User: The target is Gp437: MHYEETKKDLFTLPTDYVLAHCIATDARMGAGIAVEFAKRYGGLRPKLQNMDLAIGDVILYKKNILTHQVLNLITKKYSTGKPTRDSFNQTILNLKKVVLENNIKKIGMPLIGSGLDRLSWSESRNFIQETFKDIDVEIIVCKL
The starting design is a 63-residue minibinder: MKKITLTKKDRKRFSFSFIDGKKKKKRVKAYGNRLRVEFESDDDDDNWFMFKYNKDGSIDIYF

Folding the sequences together gives this model.
Amino acid sequence: MHYEETKKDLFTLPTDYVLAHCIATDARMGAGIAVEFAKRYGGLRPKLQNMDLAIGDVILYKKNILTHQVLNLITKKYSTGKPTRDSFNQTILNLKKVVLENNIKKIGMPLIGSGLDRLSWSESRNFIQETFKDIDVEIIVCKL
Amino acid sequence: MKKITLTKKDRKRFSFSFIDGKKKKKRVKAYGNRLRVEFESDDDDDNWFMFKYNKDGSIDIYF
């Protein structure tokens, strides 16, 4: 595994990076970086809102080779709430399964679980690195 | 929005292909005992797929 944190706009990564972000089961996508995902990937919000989502779900969005694929990580019940460490960690374990099944080699993400979700980034980072340590994948964490 | 659910066993029988082209509609075709999803659209609203990976190993495909 290759892991990097960099000062960069996530959406400027090459389109062969699959972008990951965390949302709630209600898929309101009304705050934080989820607003940018809803703007840039038209129809994503209403499509997710029409799905029966549960904590731990991983939803892979594919459009075409000119746009990033998107991994929507369902880590909490309500947009106004926050994940637990357990719900976040279980969703990351499920993400690993999806990454392996789809032969995903390049992942870009923000500081997932941080900020409004109030999880420790160092704990989240350590769990991500441990989960993916034996997998041939590049993970770039983009921060502004 | 249309949905197919593939059980863990059915995933081996299911082939999935994207055809980048000028056609306006997604379609699902049967090939013998296999199912194939073909994505053939140049319309931005019509050229996406979503894959929900369920705990029991099944996949929901939305298109």
Where do they meet?

Advisor: Structures and binding effects here all come from computational predictions, not measurements. The binder's fifth strand pairs with a target strand: binder F49, F51 and Y53 make backbone hydrogen bonds to target K62, L60 and V58, respectively. Alongside lies a largely hydrophobic target patch formed by L44, K47, L48, M51, I59 and Y61, while target K63 and E101 offer charges. Each round mutates the parent, the best binder so far.

User: Round 1 makes M50->I and K52->F in the fifth strand. Binder M50 covers that patch, while K52 rests on target I59 and hydrogen-bonds to the target D52 backbone. What happens?

Advisor: The variant ranks far worse, with no reliable placement on the target. Phenylalanine cannot supply lysine's hydrogen bond, which may matter, but either mutation could be responsible.

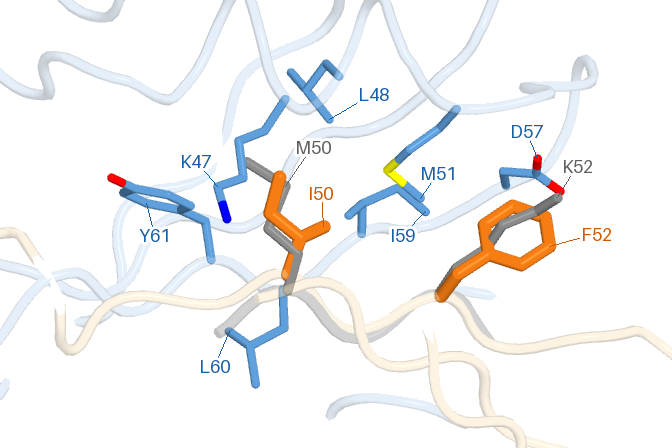
M50->I and K52->F near target M51, I59 and Y61, with old side chains gray, new ones orange and target residues blue. Here and below, any dashes link polar atoms that lie close in one sampled model; the text goes by what most predictions agree on, which may be fewer bonds.

User: Round 2 combines N47->T, K52->I and Y62->L. Binder loop residue N47 grazes target K62, K63 and N64, K52 reaches target D52, and sixth-strand Y62 leans on target M51.

Advisor: Computed binding drops sharply, and the pose is uncertain. Losing both a hydrogen bond donor and an aromatic ring is a plausible cause.

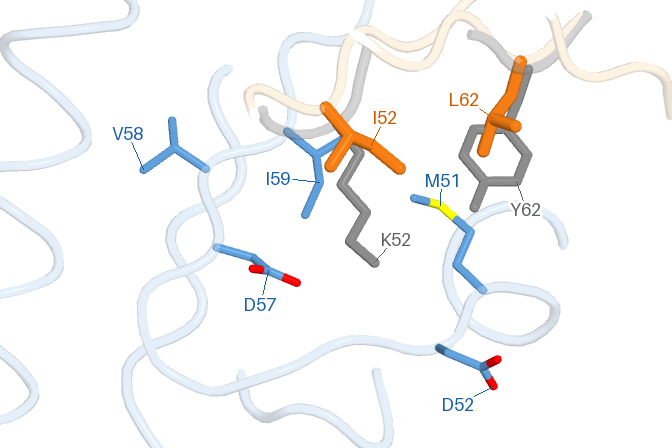
K52->I and Y62->L beside target M51, D52 and I59.

User: What about F49->S with M50->H in round 3? Binder F49 pairs with target K62 through its backbone, and M50 lies on the patch.

Advisor: This comes out far behind in the prediction, without a dependable pose. Serine may weaken the strand, and histidine may be too polar for the patch.

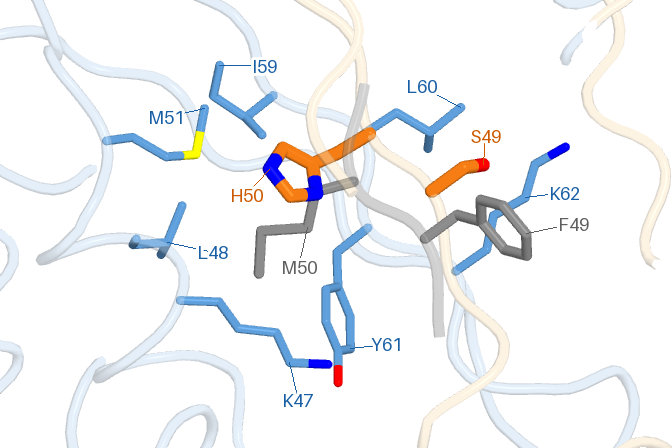
F49->S and M50->H with target I59, Y61 and K62.

User: Round 4 tries N47->D and F51->Y. Binder N47 skims the site's edge, while the F51 ring lies against target L60 and K62.

Advisor: It ranks lower, and its contacts cannot be assigned. The added hydroxyl might fit poorly beside target L60, though the loop's charge changes too.

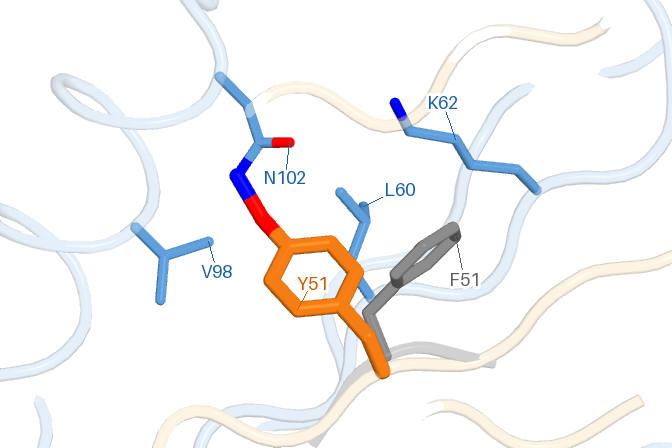
F51->Y among target L60, K62, V98 and N102.

User: Round 5 pairs F51->H with K52->Y, replacing side chains that touch target L60 and I59, respectively.

Advisor: The pair is computed to be strongly unfavorable, and no convincing complex emerges. A more polar ring at 51 and a bulky one at 52 may disturb both faces of the binder strand.

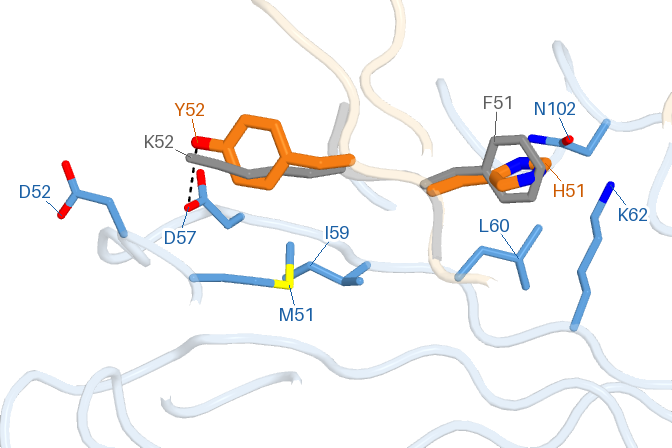
F51->H and K52->Y near target D52, I59 and L60.

User: In round 6, N47->D returns at the site's edge with M50->A, trimming the methionine that spans the patch. How does that fare?

Advisor: It ranks about level, so the parent stays. Binder A50 and D47 only brush the target, but W48 gains packing against target K63, and K52 against target D57, perhaps compensating. Methionine appears dispensable, and F51->Y becomes the likelier problem in round 4.

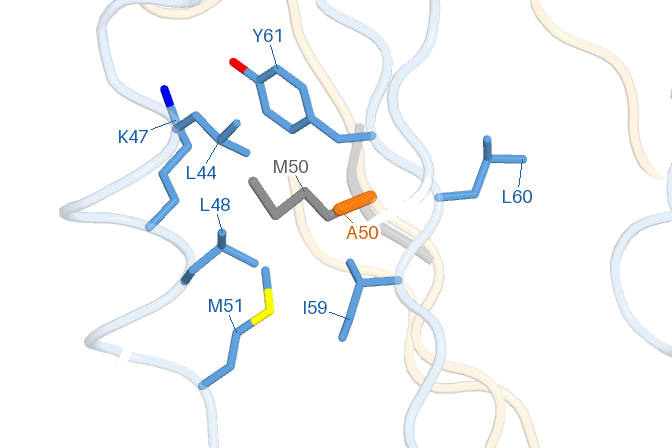
M50->A facing target L44, L48, M51, I59 and Y61.

User: Round 7 brings M1->W and Y62->E. The binder's terminal M1 touches target K47 and N50, and its Y62 touches target M51.

Advisor: The design ranks far lower and has no trustworthy pose. Glutamate is probably a poor partner for methionine, and tryptophan may crowd the target helix.

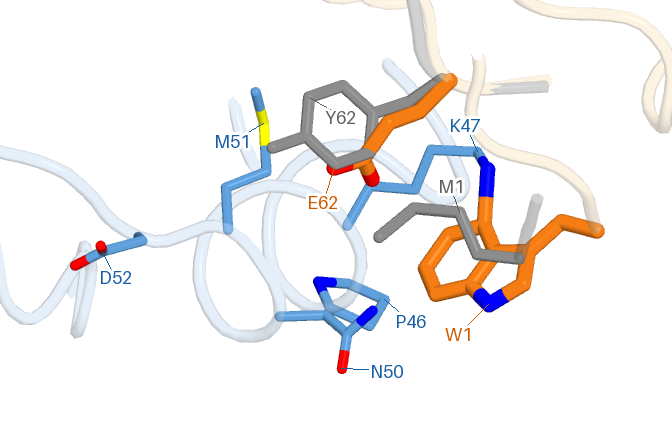
M1->W and Y62->E with target K47, N50 and M51.

User: Round 8 makes F18->L, K52->M and Y62->F. Binder F18, in the second strand, has no lasting target contact; K52 meets target D52 and I59, and Y62 meets target M51.

Advisor: Computed binding goes down, leaving the placement unclear. Methionine keeps much of lysine's length without its amino group, so the missing hydrogen bond is again one suspect.

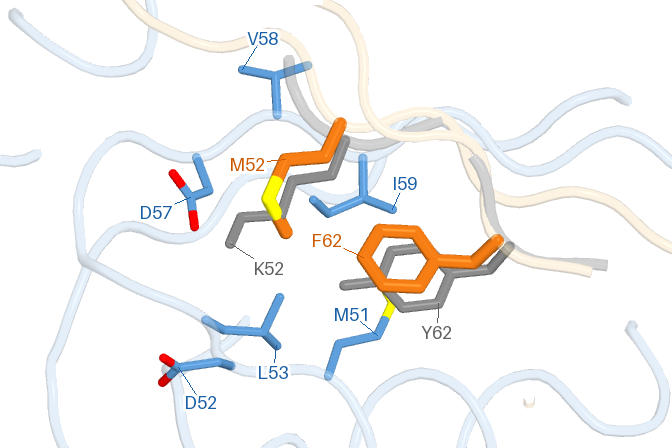
K52->M and Y62->F around target M51, D52 and I59.

User: And F49->Y, F51->Q and Y62->E in round 9? The two phenylalanines pair with target K62 and L60, and the tyrosine covers target M51.

Advisor: They come out behind in the prediction, with no settled pose. Polar replacements at binder 51 and 62 plausibly give up hydrophobic packing.

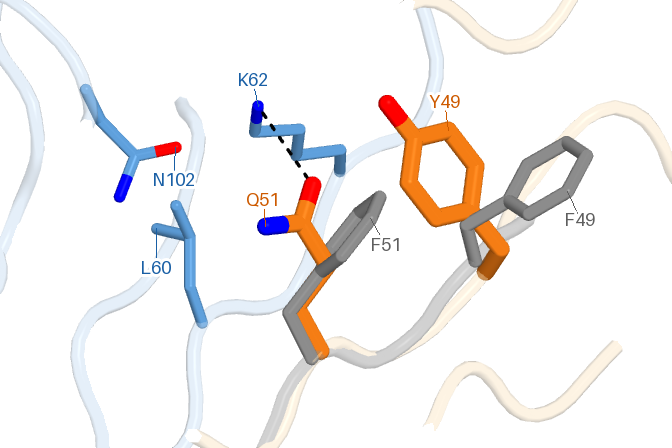
F49->Y and F51->Q beside target L60, K62 and N102.

User: Round 10 has M1->A, F51->L and K52->L, whose original side chains lie against target K47, L60 and I59, respectively.

Advisor: This set ranks worse and cannot be placed reliably. Hydrophobicity alone may not replace the ring and the amino group, although shortening binder M1 could also contribute.

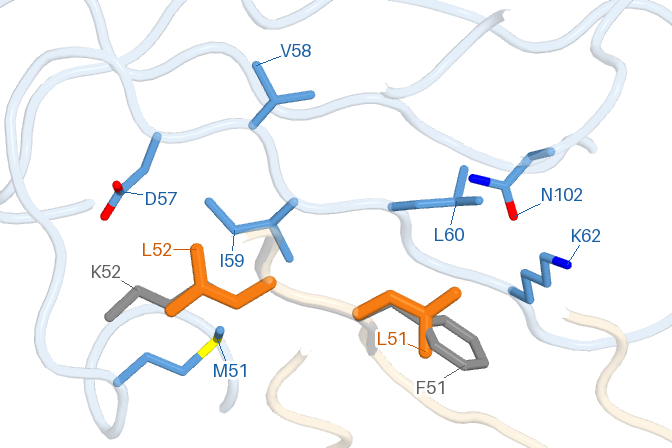
F51->L and K52->L along target V58, I59, L60 and K62.

User: Round 11 combines D44->E, M50->E and Y53->F. Binder loop residue D44 forms a salt bridge with target K63, M50 covers the patch, and Y53 touches target V98 and hydrogen-bonds to target N102.

Advisor: Computed binding falls steeply, and the pose is unresolved. A charge on the hydrophobic patch is likely costly, as may be the loss of tyrosine's hydroxyl.

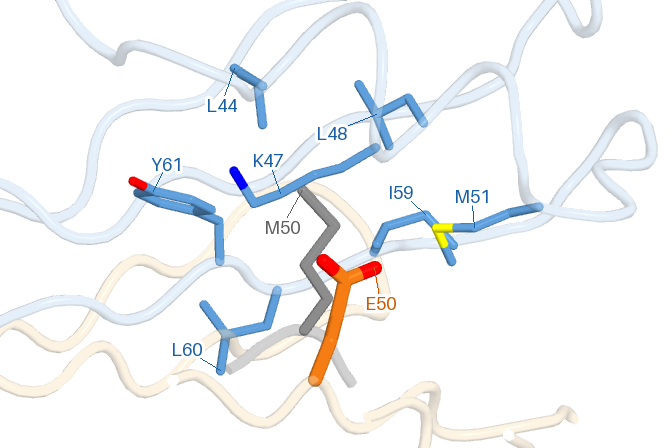
M50->E, overlaid on the parent's pose, near target L48, I59 and Y61.

User: Round 12 tries R11->L, D44->E and Y62->K. Binder R11, in the first helix, forms a salt bridge with target E101; D44 pairs with target K63, and Y62 rests on target M51.

Advisor: The variant ranks much worse, with no credible pose. Leucine cannot keep the salt bridge and lysine lacks the ring, but the separate costs are unknown.

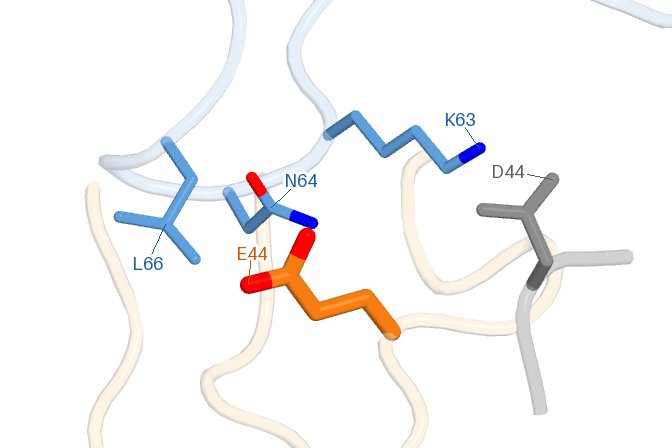
D44->E, overlaid on the parent's pose, beside target K63, N64 and L66.

User: Round 13 makes F39->A and M50->L. Binder F39, in the fourth strand, grazes target K63, and M50 spreads across the patch.

Advisor: This comes out ahead in the prediction and becomes the parent. Binder L50 sits against target K47, I59 and Y61, A39 makes no consistent contact, and D45 gains a salt bridge to target K63. Leucine may suit the patch with less flexibility, or removing the ring may let the acidic loop approach.

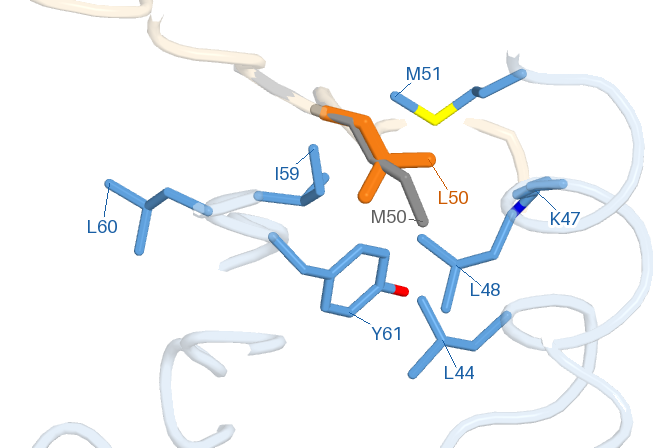
M50->L against target K47, M51, I59 and Y61.

User: Round 14 adds R34->K, D42->E and I59->V. Binder R34, in the fourth strand, just reaches target E101, while its loop residue D42 and sixth-strand I59 have no regular target contact.

Advisor: Computed binding goes up greatly, and all three carry forward. None of the new residues touches the target consistently, so contacts do not explain the gain. An effect on the binder's own fold is possible.

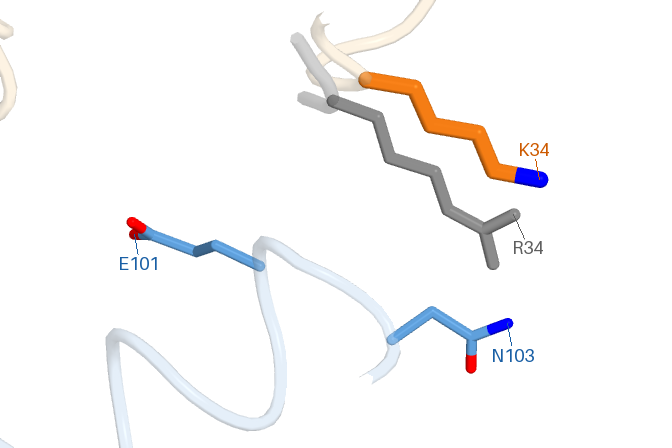
R34->K near target E101 and N103.

User: Round 15 tries A39->F and N47->A. Binder A39 has no stable target contact, and N47 brushes target K62 and K63.

Advisor: It ranks below the parent. Binder F39 now lies against target K63 and N64, V37 meets target K62, and A47 grazes target K63. However, binder D44 and D45 both lose their salt bridges to that lysine, a loss the added packing apparently cannot repay.

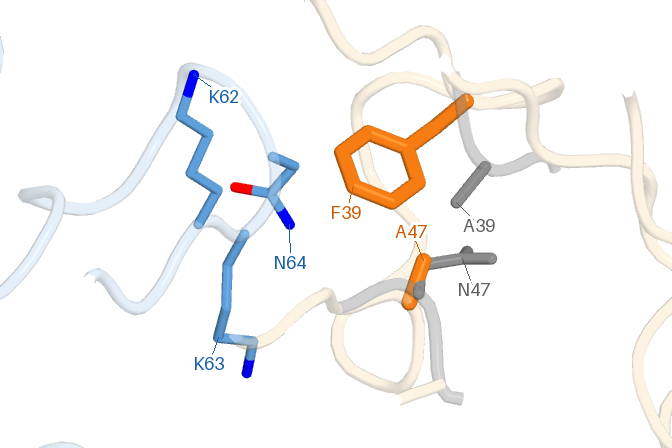
A39->F and N47->A beside target K62, K63 and N64.

User: Round 16 combines second-strand S17->P, A39->F and, in the acidic loop, D43->I. None of the old residues stays in contact with the target.

Advisor: The combination is computed to be highly unfavorable. The replacements make no steady contact either. Binder W48 gains target G43 and K63, and L50 gains target L44, but both salt bridges to target K63 disappear. The loop may shift, and proline may disrupt its strand.

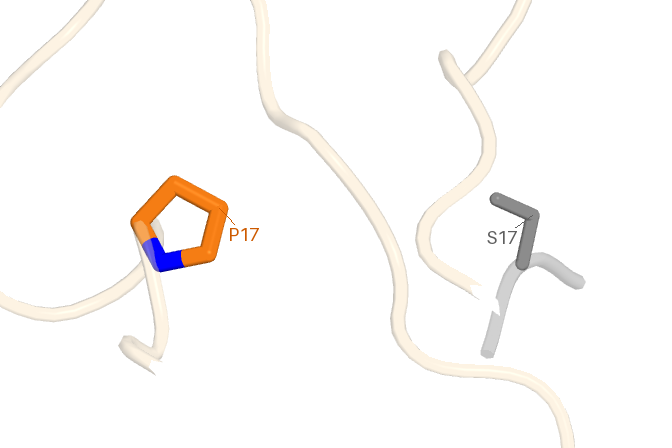
S17->P, with the parent overlaid on the variant's pose and no target residue close enough to draw.

User: Round 17 takes just A39->F and D43->I, at two of those noncontacting positions. What follows?

Advisor: This also ranks far worse than the parent, so the drop does not require proline. Binder I43 skims target N64, F39 has no persistent contact, and D44 loses its bridge to target K63. All three variants restoring F39 lose that bridge, though none isolates the ring's effect.

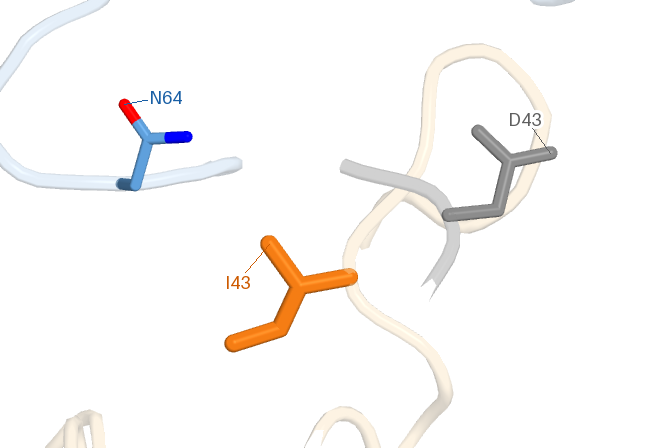
D43->I near target N64, with the parent overlaid on the variant's pose.

User: Which design is best overall?

Advisor: The round 14 design, carrying R34->K, F39->A, D42->E, M50->L and I59->V, ranks far above the start and has a confidently predicted interface. Its sequence is: MKKITLTKKDRKRFSFSFIDGKKKKKRVKAYGNKLRVEAESEDDDDNWFLFKYNKDGSVDIYF

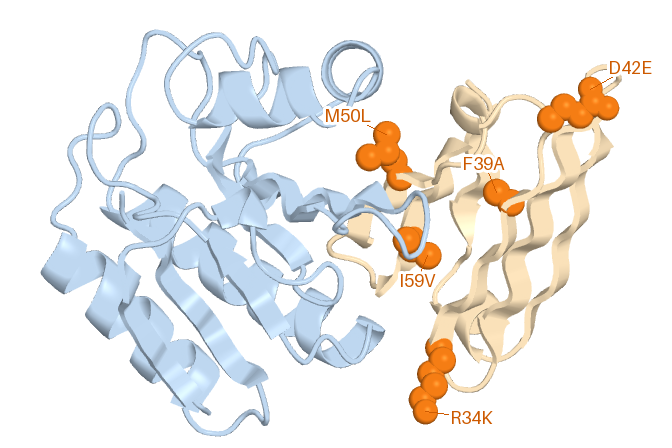
The final complex, with the target pale blue, the binder pale orange and side chains that differ from the start as orange spheres.

User: What does this target want from a binder?

Advisor: The predictions favor a binder strand paired with target L60 and K62 through F51 and F49. Along it, they favor leucine at 50 on the hydrophobic patch, phenylalanine at 51, lysine at 52 reaching the target D52 backbone, and tyrosine at 53 against target V98 and N102. Binder M1 and W48 add packing on target K47, and aromatic Y62 on target M51. Complementary charges flank the site, with binder R11 at target E101 and binder D44 and D45 at target K63.

Because mutations come in groups, individual preferences remain inferences, and conservative changes outside the interface can matter too. The predictions favor keeping binder 39 small and the acidic loop intact, while avoiding polar side chains at 50 or 51, hydrophobic replacements at 52 and charges at 62.